# Design review: a nanobody against a MarR family regulator

The target is a MarR family transcriptional regulator from Actinomycetes. The site was a mostly helical surface with a short loop, mixing charged and hydrophobic side chains.

Target sequence: MSAPADGGHPWEVWRLFFETSARLTTEIEARLKEHGCSLMDYQVLLLLREAPGHRLRMGELAQRLVFSPSRLSYQIGVLERRGWVRRRRCTEDGRGLEAELTDEGLRAFRRLRPAHARDVEELFLSTLHDDDAERLRAVMERLAHRLGQ

Starting nanobody (VHH): QVQLVESGGGVVQTGDSLMLSCTVSGHRFRLYTLGWFRQTPRKQREFVAAIISRDGSTIYGNSVKGRFTVSRDNAKNMVYLRMNSLKPEDTAVYFCAVSIYSLSGDIEEEDFAYWGQGTQVTVSS

Modelled complex:
């Protein structure tokens, strides 16, 4: 398969982005598993830790993780069985459910976050020179905006 | 790895203003959430102020809200703490700190990975 004569370079950038992001994600997942945590587990814990009261509505959590409702429900179930998250009825709405970080979940997150940060530093941030971080931030912000962030 | 150097501390009178500065090493400065903590003898570090990397928003501890302002200069890799209407209770060693995490709302000491050596601020009656 050949690229268009004038557009080959932009297509190579897309391929590098896609392939390299996938490889990075795979390696990060492997590192987290050494600590007994999947990347999906970590992402749920992170979002809950950042939220006021360490809780979020299930619908909002699904939206931010880009999960289907069933995928989120399964993931929350796994975390509940580990004692890291609990489901609770939303006081303000009465009809919705929230996921909430338990004290045990908060302790787990505090252990996992530094380990994860070291892996991200080693595998990703250490490769950034000069203005790379600023340039990448600008590019990713435009893409996020385009995708409806 | 990341080095932080505070300056601007000193002895001042009640009601005075003072500005602390912190130089932060590294080319990833724009990604950092930058914070100020303070410590008196026999007490744990108290959160003072932070400026969040994601959106530039600022968060203040209750005891300093309305009196202190945190700001950053990305061109100089510096973070500042302007302290107005100083009180004897503000006497402390002030620490500059860096978080590499995306933070919001609830700021804790554990959120910050790198710390400066501290600069003394003494507010006389």
């Amino acid at each position: 398969m050949s690229a268009p004569a004038d557009g080959g370079h932009p297509w190579e950038v897309w391929r590098l982005f896609f392939e390299t992001s996938a490889r990075l994600t795979t390696e990060i997942e492997a590192r987290l598993k050494e600590h007994g945590c999947s990347l999906m587990d970590y992402q749920v814990l992170l979002l809950l830790r950042e939220a006021p009261g360490h809780r979020l509505r299930m619908g909002e959590l699904a939206q931010r993780l880009v999960f289907s409702p069933s995928r989120l429900s399964y993931q929350i179930g796994v975390l509940e069985r580990r004692g890291w998250v609990r489901r609770r009825r939303c006081t303000e709405d009465g009809r919705g459910l929230e996921a909430e970080l338990t004290d045990e979940g908060l302790r787990a997150f505090r252990r996992l976050r530094p380990a994860h940060a070291r892996d991200v530093e080693e595998l990703f941030l250490s490769t950034l020179h000069d203005d790379d971080a600023e340039r990448l931030r600008a590019v990713m912000e435009r893409l996020a905006h385009r995708l409806g962030q | 790895q990341v080095q932080l150097v505070e300056s601007g501390g000193g002895v001042v009178q009640t009601g005075d203003s003072l500005m602390l500065s912190c130089t932060v090493s590294g080319h990833r400065f724009r990604l950092y959430t930058l914070g100020w903590f303070r410590q008196t003898p026999r007490k744990q570090r108290e959160f003072v102020a932070a400026i969040i990397s994601r959106d530039g928003s600022t968060i203040y501890g209750n005891s300093v809200k309305g009196r202190f302002t945190v700001s950053r200069d990305n061109a100089k890799n510096m973070v500042y703490l302007r302290m107005n209407s100083l009180k004897p209770e503000d006497t402390a060693v002030y620490f500059c700190a860096v978080s590499i995490y995306s933070l919001s709302g609830d700021i804790e000491e554990e959120d910050f990975a790198y710390w400066g050596q501290g600069t003394q601020v003494t507010v006389s009656s």

All structures and binding outcomes here were computed, not measured in a laboratory. Numbering runs sequentially along each chain rather than by an antibody scheme. Target residues are marked as such, and all others belong to the nanobody. Each variant was built on the baseline, the best design up to that point.

## p.Asp55Glu

The p.Asp55Glu variant was predicted to bind less avidly than the baseline and was dropped. Asp55, in CDR2, had no steady target contact, yet lengthening it by one methylene left the complex without a reliable model. The contacts did not explain this.

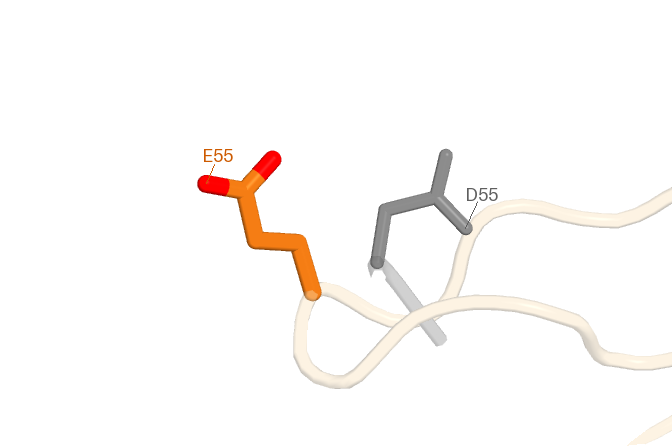
Position 55 in p.Asp55Glu, with the old side chain gray and the new one orange; target residues, blue in close-ups, are too distant to appear. In every panel, a dashed line is a polar contact in that particular model; the text follows the consensus of the predictions, so the two can differ.

## p.Tyr101His

With p.Tyr101His, binding was expected to decrease, so tyrosine stayed. In CDR3, Tyr101 had rested against target Arg113 and Ala117, whereas the histidine variant could not be placed confidently. A smaller, more polar ring may have covered that patch less well.

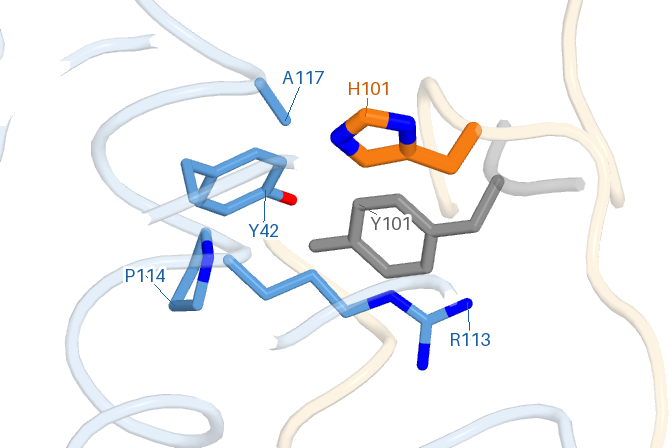
The p.Tyr101His mutation beside target Tyr42, Arg113, Pro114 and Ala117.

## p.His27Phe and p.Tyr101Gln

Set against the baseline, p.His27Phe with p.Tyr101Gln gave weaker predicted binding and was discarded. His27, in CDR1, had hydrogen-bonded to the backbone of target Leu128 and lain against target His129. Phenylalanine cannot make that side-chain bond, and glutamine lacks the ring of Tyr101. No dependable pose emerged, and either loss could have been responsible.

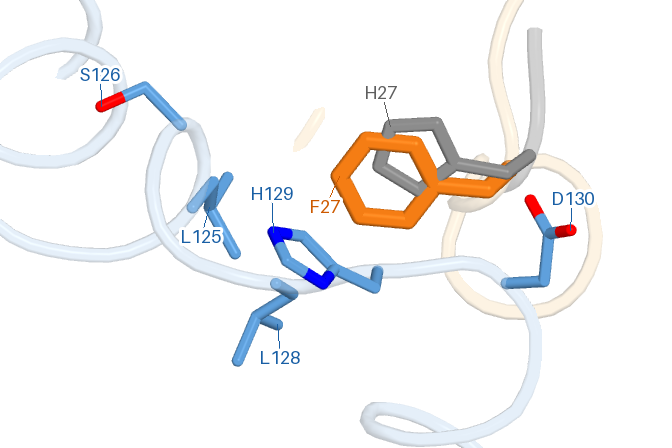
The p.His27Phe mutation near target Leu125, Ser126, Leu128, His129 and Asp130.

## p.Asp111Arg

With p.Asp111Arg in place, the nanobody was predicted to bind far better, and it became the baseline. Asp111, in CDR3, had formed salt bridges with target Arg49 and Arg113. Arg111 paired instead with target Glu50 and lay against target Arg113 despite their like charges.

The pose shifted. His27 gained packing and a backbone hydrogen bond at target Ser126, and Tyr32 bonded to target Glu121, while Arg30 lost target Glu134 and Leu31 lost target Ala133. The benefit may have come from this repositioning more than from arginine itself.

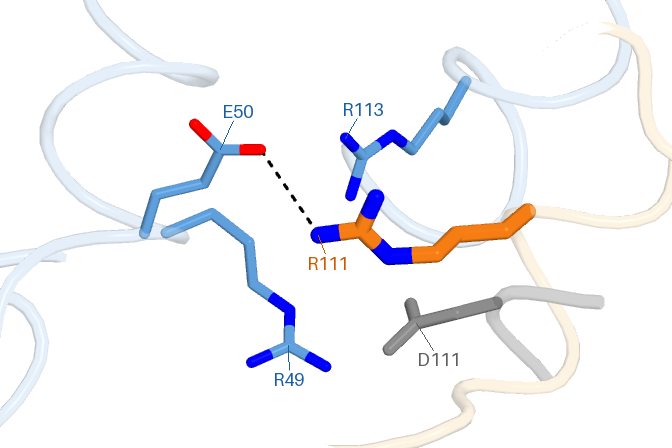
The p.Asp111Arg mutation among target Arg49, Glu50 and Arg113.

## p.Glu110Ser

The p.Glu110Ser variant was modelled as binding far less avidly and was not kept. In the baseline, Glu110 of CDR3 formed salt bridges with target Arg49, Arg110 and Arg113. Short, neutral serine could not balance that positive cluster, which perhaps explained why no convincing pose was found.

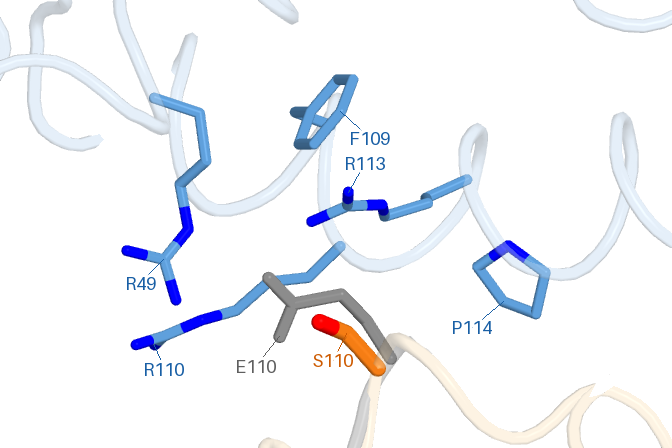
The p.Glu110Ser variant laid onto the earlier design's pose, near target Arg49, Arg110 and Arg113.

## p.Arg28Asn and p.Glu110Ser

Once p.Arg28Asn accompanied p.Glu110Ser, binding was expected to increase over the baseline, and both were carried forward. Arg28, in CDR1, had paired with target Glu121, touched target Leu125 and Ser126, and bonded to the backbone of target Leu125. Asn28 hydrogen-bonded to the backbones of both target Leu125 and Leu128. Ser110 retained only packing against target Arg110.

Elsewhere, Leu31 regained target Ala133 and Glu108 gained a salt bridge to target Arg110. His27 lost its packing against target Ser126, and Arg111 its bridge to target Glu50. Since serine alone had fared badly, Asn28 made the difference in this background, probably because its compact amide suited the exposed backbone.

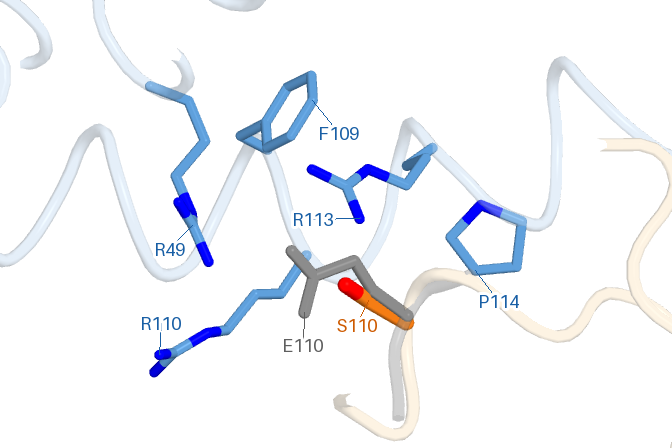
The p.Glu110Ser mutation in the paired variant, with target Arg49, Arg110 and Arg113.

## p.Asn28Ile, p.Tyr32Asn, p.Ser110Asp and p.Tyr114Ala

Compared with the baseline, the combination of p.Asn28Ile, p.Tyr32Asn, p.Ser110Asp and p.Tyr114Ala gave far weaker computed binding and was dropped. It removed the hydrogen-bonding amide of Asn28, the Tyr32 ring and hydroxyl at target Glu121, and the Tyr114 ring against target Arg118 and Glu121. Even with an acid at 110, beside target Arg110, the placement was uncertain. The individual effects could not be separated.

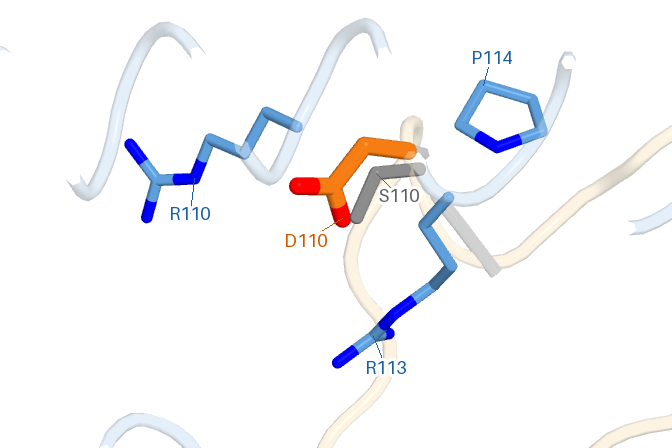
The p.Ser110Asp mutation overlaid on the earlier pose, with target Arg110, Arg113 and Pro114.

## p.His27Phe and p.Ala113Phe

Carrying p.His27Phe and p.Ala113Phe, the nanobody was predicted to bind far worse, so the baseline stood. His27 had hydrogen-bonded to target His129 and the backbones of target Ser126 and Leu128. Ala113, in CDR3, had bonded through its own backbone to target Arg118. No trustworthy complex resulted, possibly through lost polarity at 27, crowding at 113, or both.

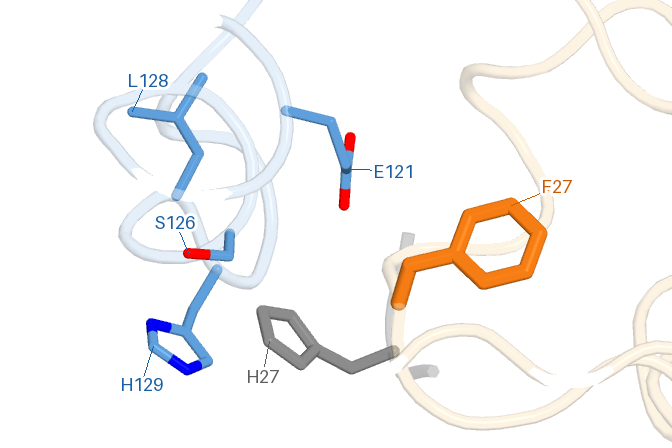
The p.His27Phe mutation overlaid on the earlier pose, with target Glu121, Ser126, Leu128 and His129.

## p.Asn28Trp and p.Glu108Trp

The variant with p.Asn28Trp and p.Glu108Trp was expected to bind far less avidly and was set aside. Bulky indoles replaced both the amide that held the target backbone and the CDR3 acid that bridged target Arg49 and Arg110. Either mutation could have accounted for the lack of a settled pose.

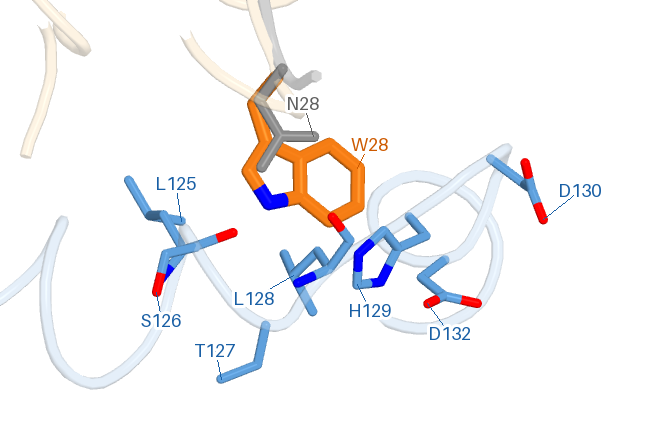
The p.Asn28Trp mutation superimposed on the earlier pose, along target Leu125 to Asp130.

## p.Tyr101Trp and p.Glu108Tyr

With p.Tyr101Trp and p.Glu108Tyr, predicted binding fell sharply, and neither was kept. The ring against target Arg113 and Ala117 grew larger, while position 108 again lost the charge behind its salt bridges. The nanobody could not be positioned reliably, and the pairing left open whether Trp101 alone would be tolerated.

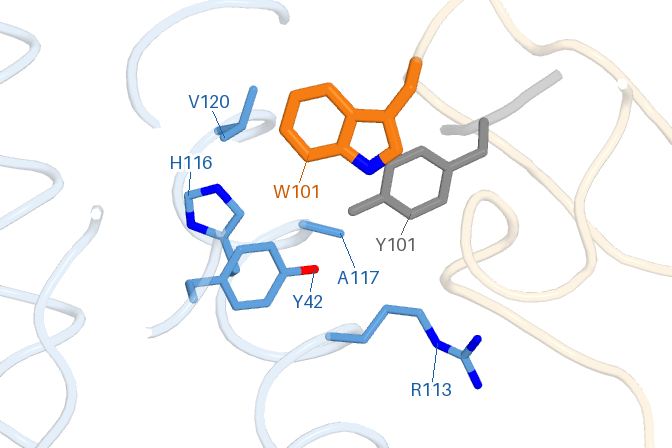
The p.Tyr101Trp mutation with target Tyr42, Arg113, His116, Ala117 and Val120.

## p.Ser110Thr

Next to the baseline, p.Ser110Thr gave weaker modelled binding, so serine remained. Both residues leaned on target Arg110. However, Glu108 lost its salt bridge to that arginine, while Arg111 regained target Glu50. Threonine's extra methyl may have nudged CDR3 into a less favorable arrangement.

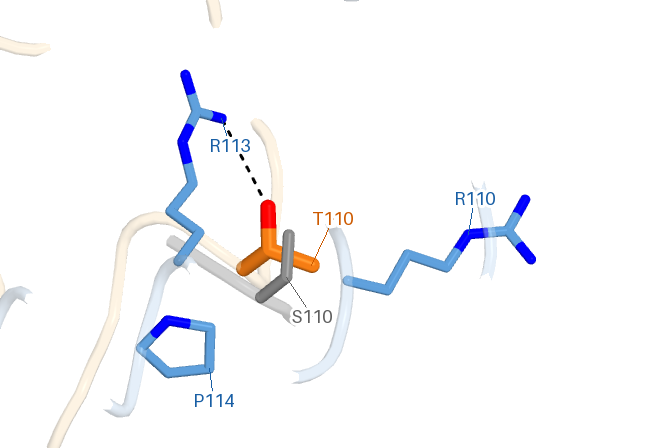
The p.Ser110Thr mutation beside target Arg110, Arg113 and Pro114.

## p.Asp106Gly

With p.Asp106Gly in place, the nanobody was expected to bind far worse, and the mutation was rejected. Asp106 had formed a salt bridge with target Arg49, whereas the glycine variant had no well-defined placement. Losing the charge, loosening CDR3, or both could have caused this.

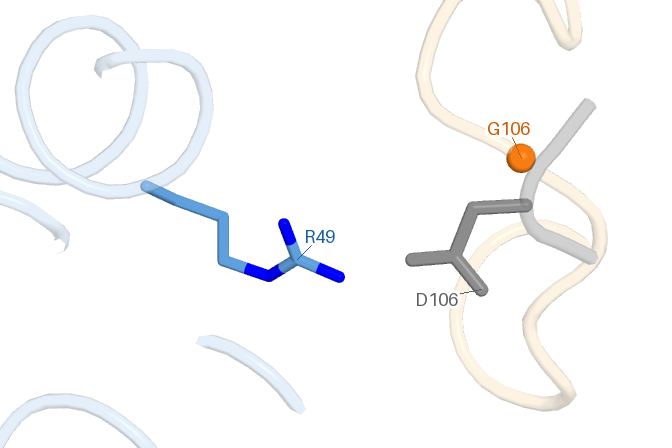
The p.Asp106Gly variant laid onto the earlier pose, beside target Arg49.

## p.Ile52Gln

The p.Ile52Gln variant was predicted to bind more avidly and became the baseline. Neither residue at this CDR2 position touched the target steadily, but nearby Arg54 came to rest against target Arg137. The effect was presumably indirect, and the contacts explained little more.

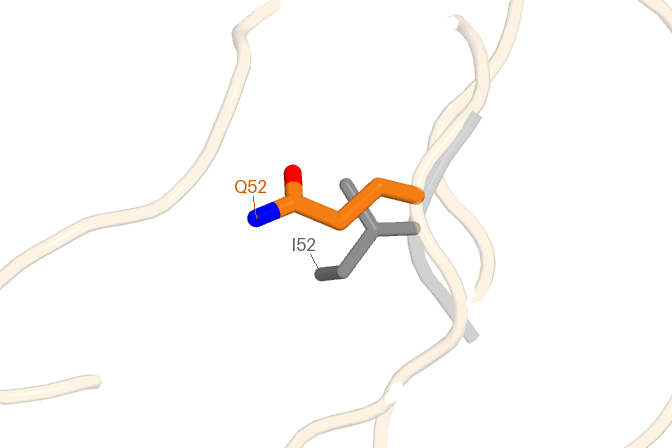
The p.Ile52Gln mutation, with no target residue near enough to draw.

## p.Glu108Trp

With p.Glu108Trp alone, computed binding dropped steeply, so glutamate stayed. Glu108 had bridged target Arg49 and Arg110 and packed against the latter, while tryptophan yielded no credible pose. This isolated position 108 and suggested that the arginine pair needed an acid, consistent with both earlier variants carrying an aromatic there.

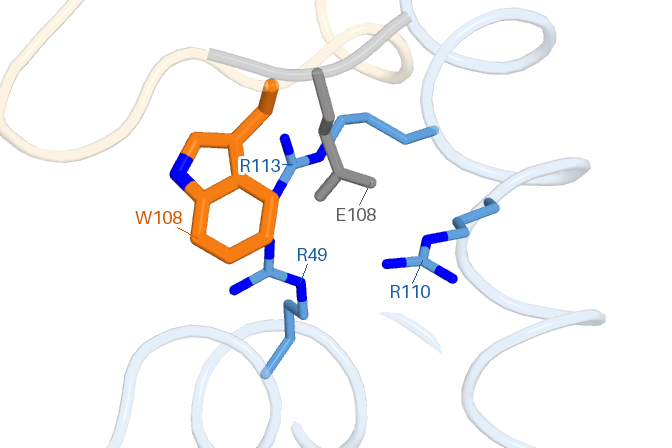
The p.Glu108Trp variant superimposed on the earlier pose, with target Arg49, Arg110 and Arg113.

## p.Tyr32Phe, p.Arg54Glu, p.Ile107Val and p.Arg111Asp

Against the baseline, p.Tyr32Phe, p.Arg54Glu, p.Ile107Val and p.Arg111Asp together gave tighter predicted binding, and all were kept. Arg54 and Arg111 had sat near target Arg137 and Arg113 respectively, and the acids turned those like-charge encounters into salt bridges. Phe32 still packed against target Glu121 but gave up tyrosine's hydrogen bond. Neither Ile107 nor Val107 made steady contact.

Charge matching was the likeliest explanation, although no mutation was isolated. The return of Asp111 suggested that arginine's earlier advantage had depended on its background.

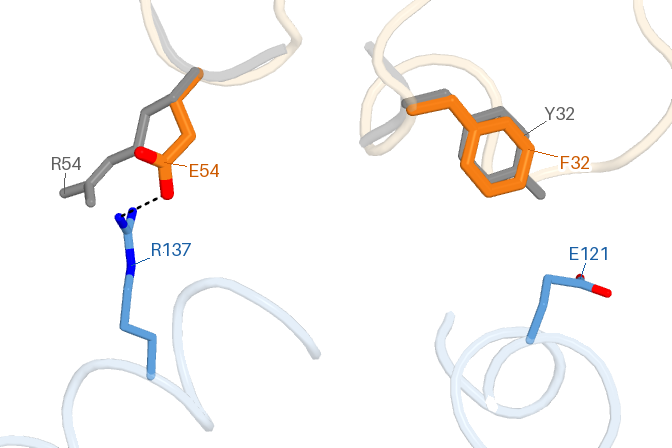
The p.Arg54Glu and p.Tyr32Phe mutations with target Arg137 and Glu121.

## The resulting design and what this target wants

That last variant was the best overall, with a confidently modelled interface and far better predicted binding than the start. It carried p.Arg28Asn, p.Tyr32Phe, p.Ile52Gln, p.Arg54Glu, p.Ile107Val and p.Glu110Ser.

Final sequence: QVQLVESGGGVVQTGDSLMLSCTVSGHNFRLFTLGWFRQTPRKQREFVAAIQSEDGSTIYGNSVKGRFTVSRDNAKNMVYLRMNSLKPEDTAVYFCAVSIYSLSGDVEESDFAYWGQGTQVTVSS

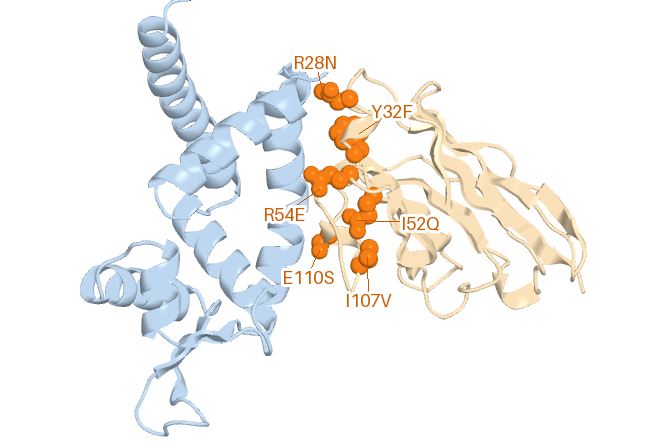
The whole final complex, with the target pale blue, the nanobody pale orange and side chains that differ from the start as orange spheres.

The predictions favored acids facing the target's arginines, most clearly Glu108 at target Arg49 and Arg110. Glu54 at target Arg137 and Asp111 at target Arg113 were supported only as part of a group. Asp106 also mattered when tested, although its bridge was absent from the final model.

In CDR1, they favored the hydrogen-bonding side chains of His27 and Asn28 along target Leu125 to His129. Nonpolar and aromatic packing carried the middle: Ile100 against target Ala117, Val120, Glu121 and Leu125, Tyr101 against target Arg113 and Ala117, and Phe32 and Tyr114 against target Glu121. Ser110 was favored only alongside Asn28.

The predictions argued against tryptophan at 108, glycine at 106, histidine at 101, threonine at 110 and glutamate at 55. Hydrophobic replacements at 27 and 28 also looked best avoided, though they were tried only in combination with other mutations.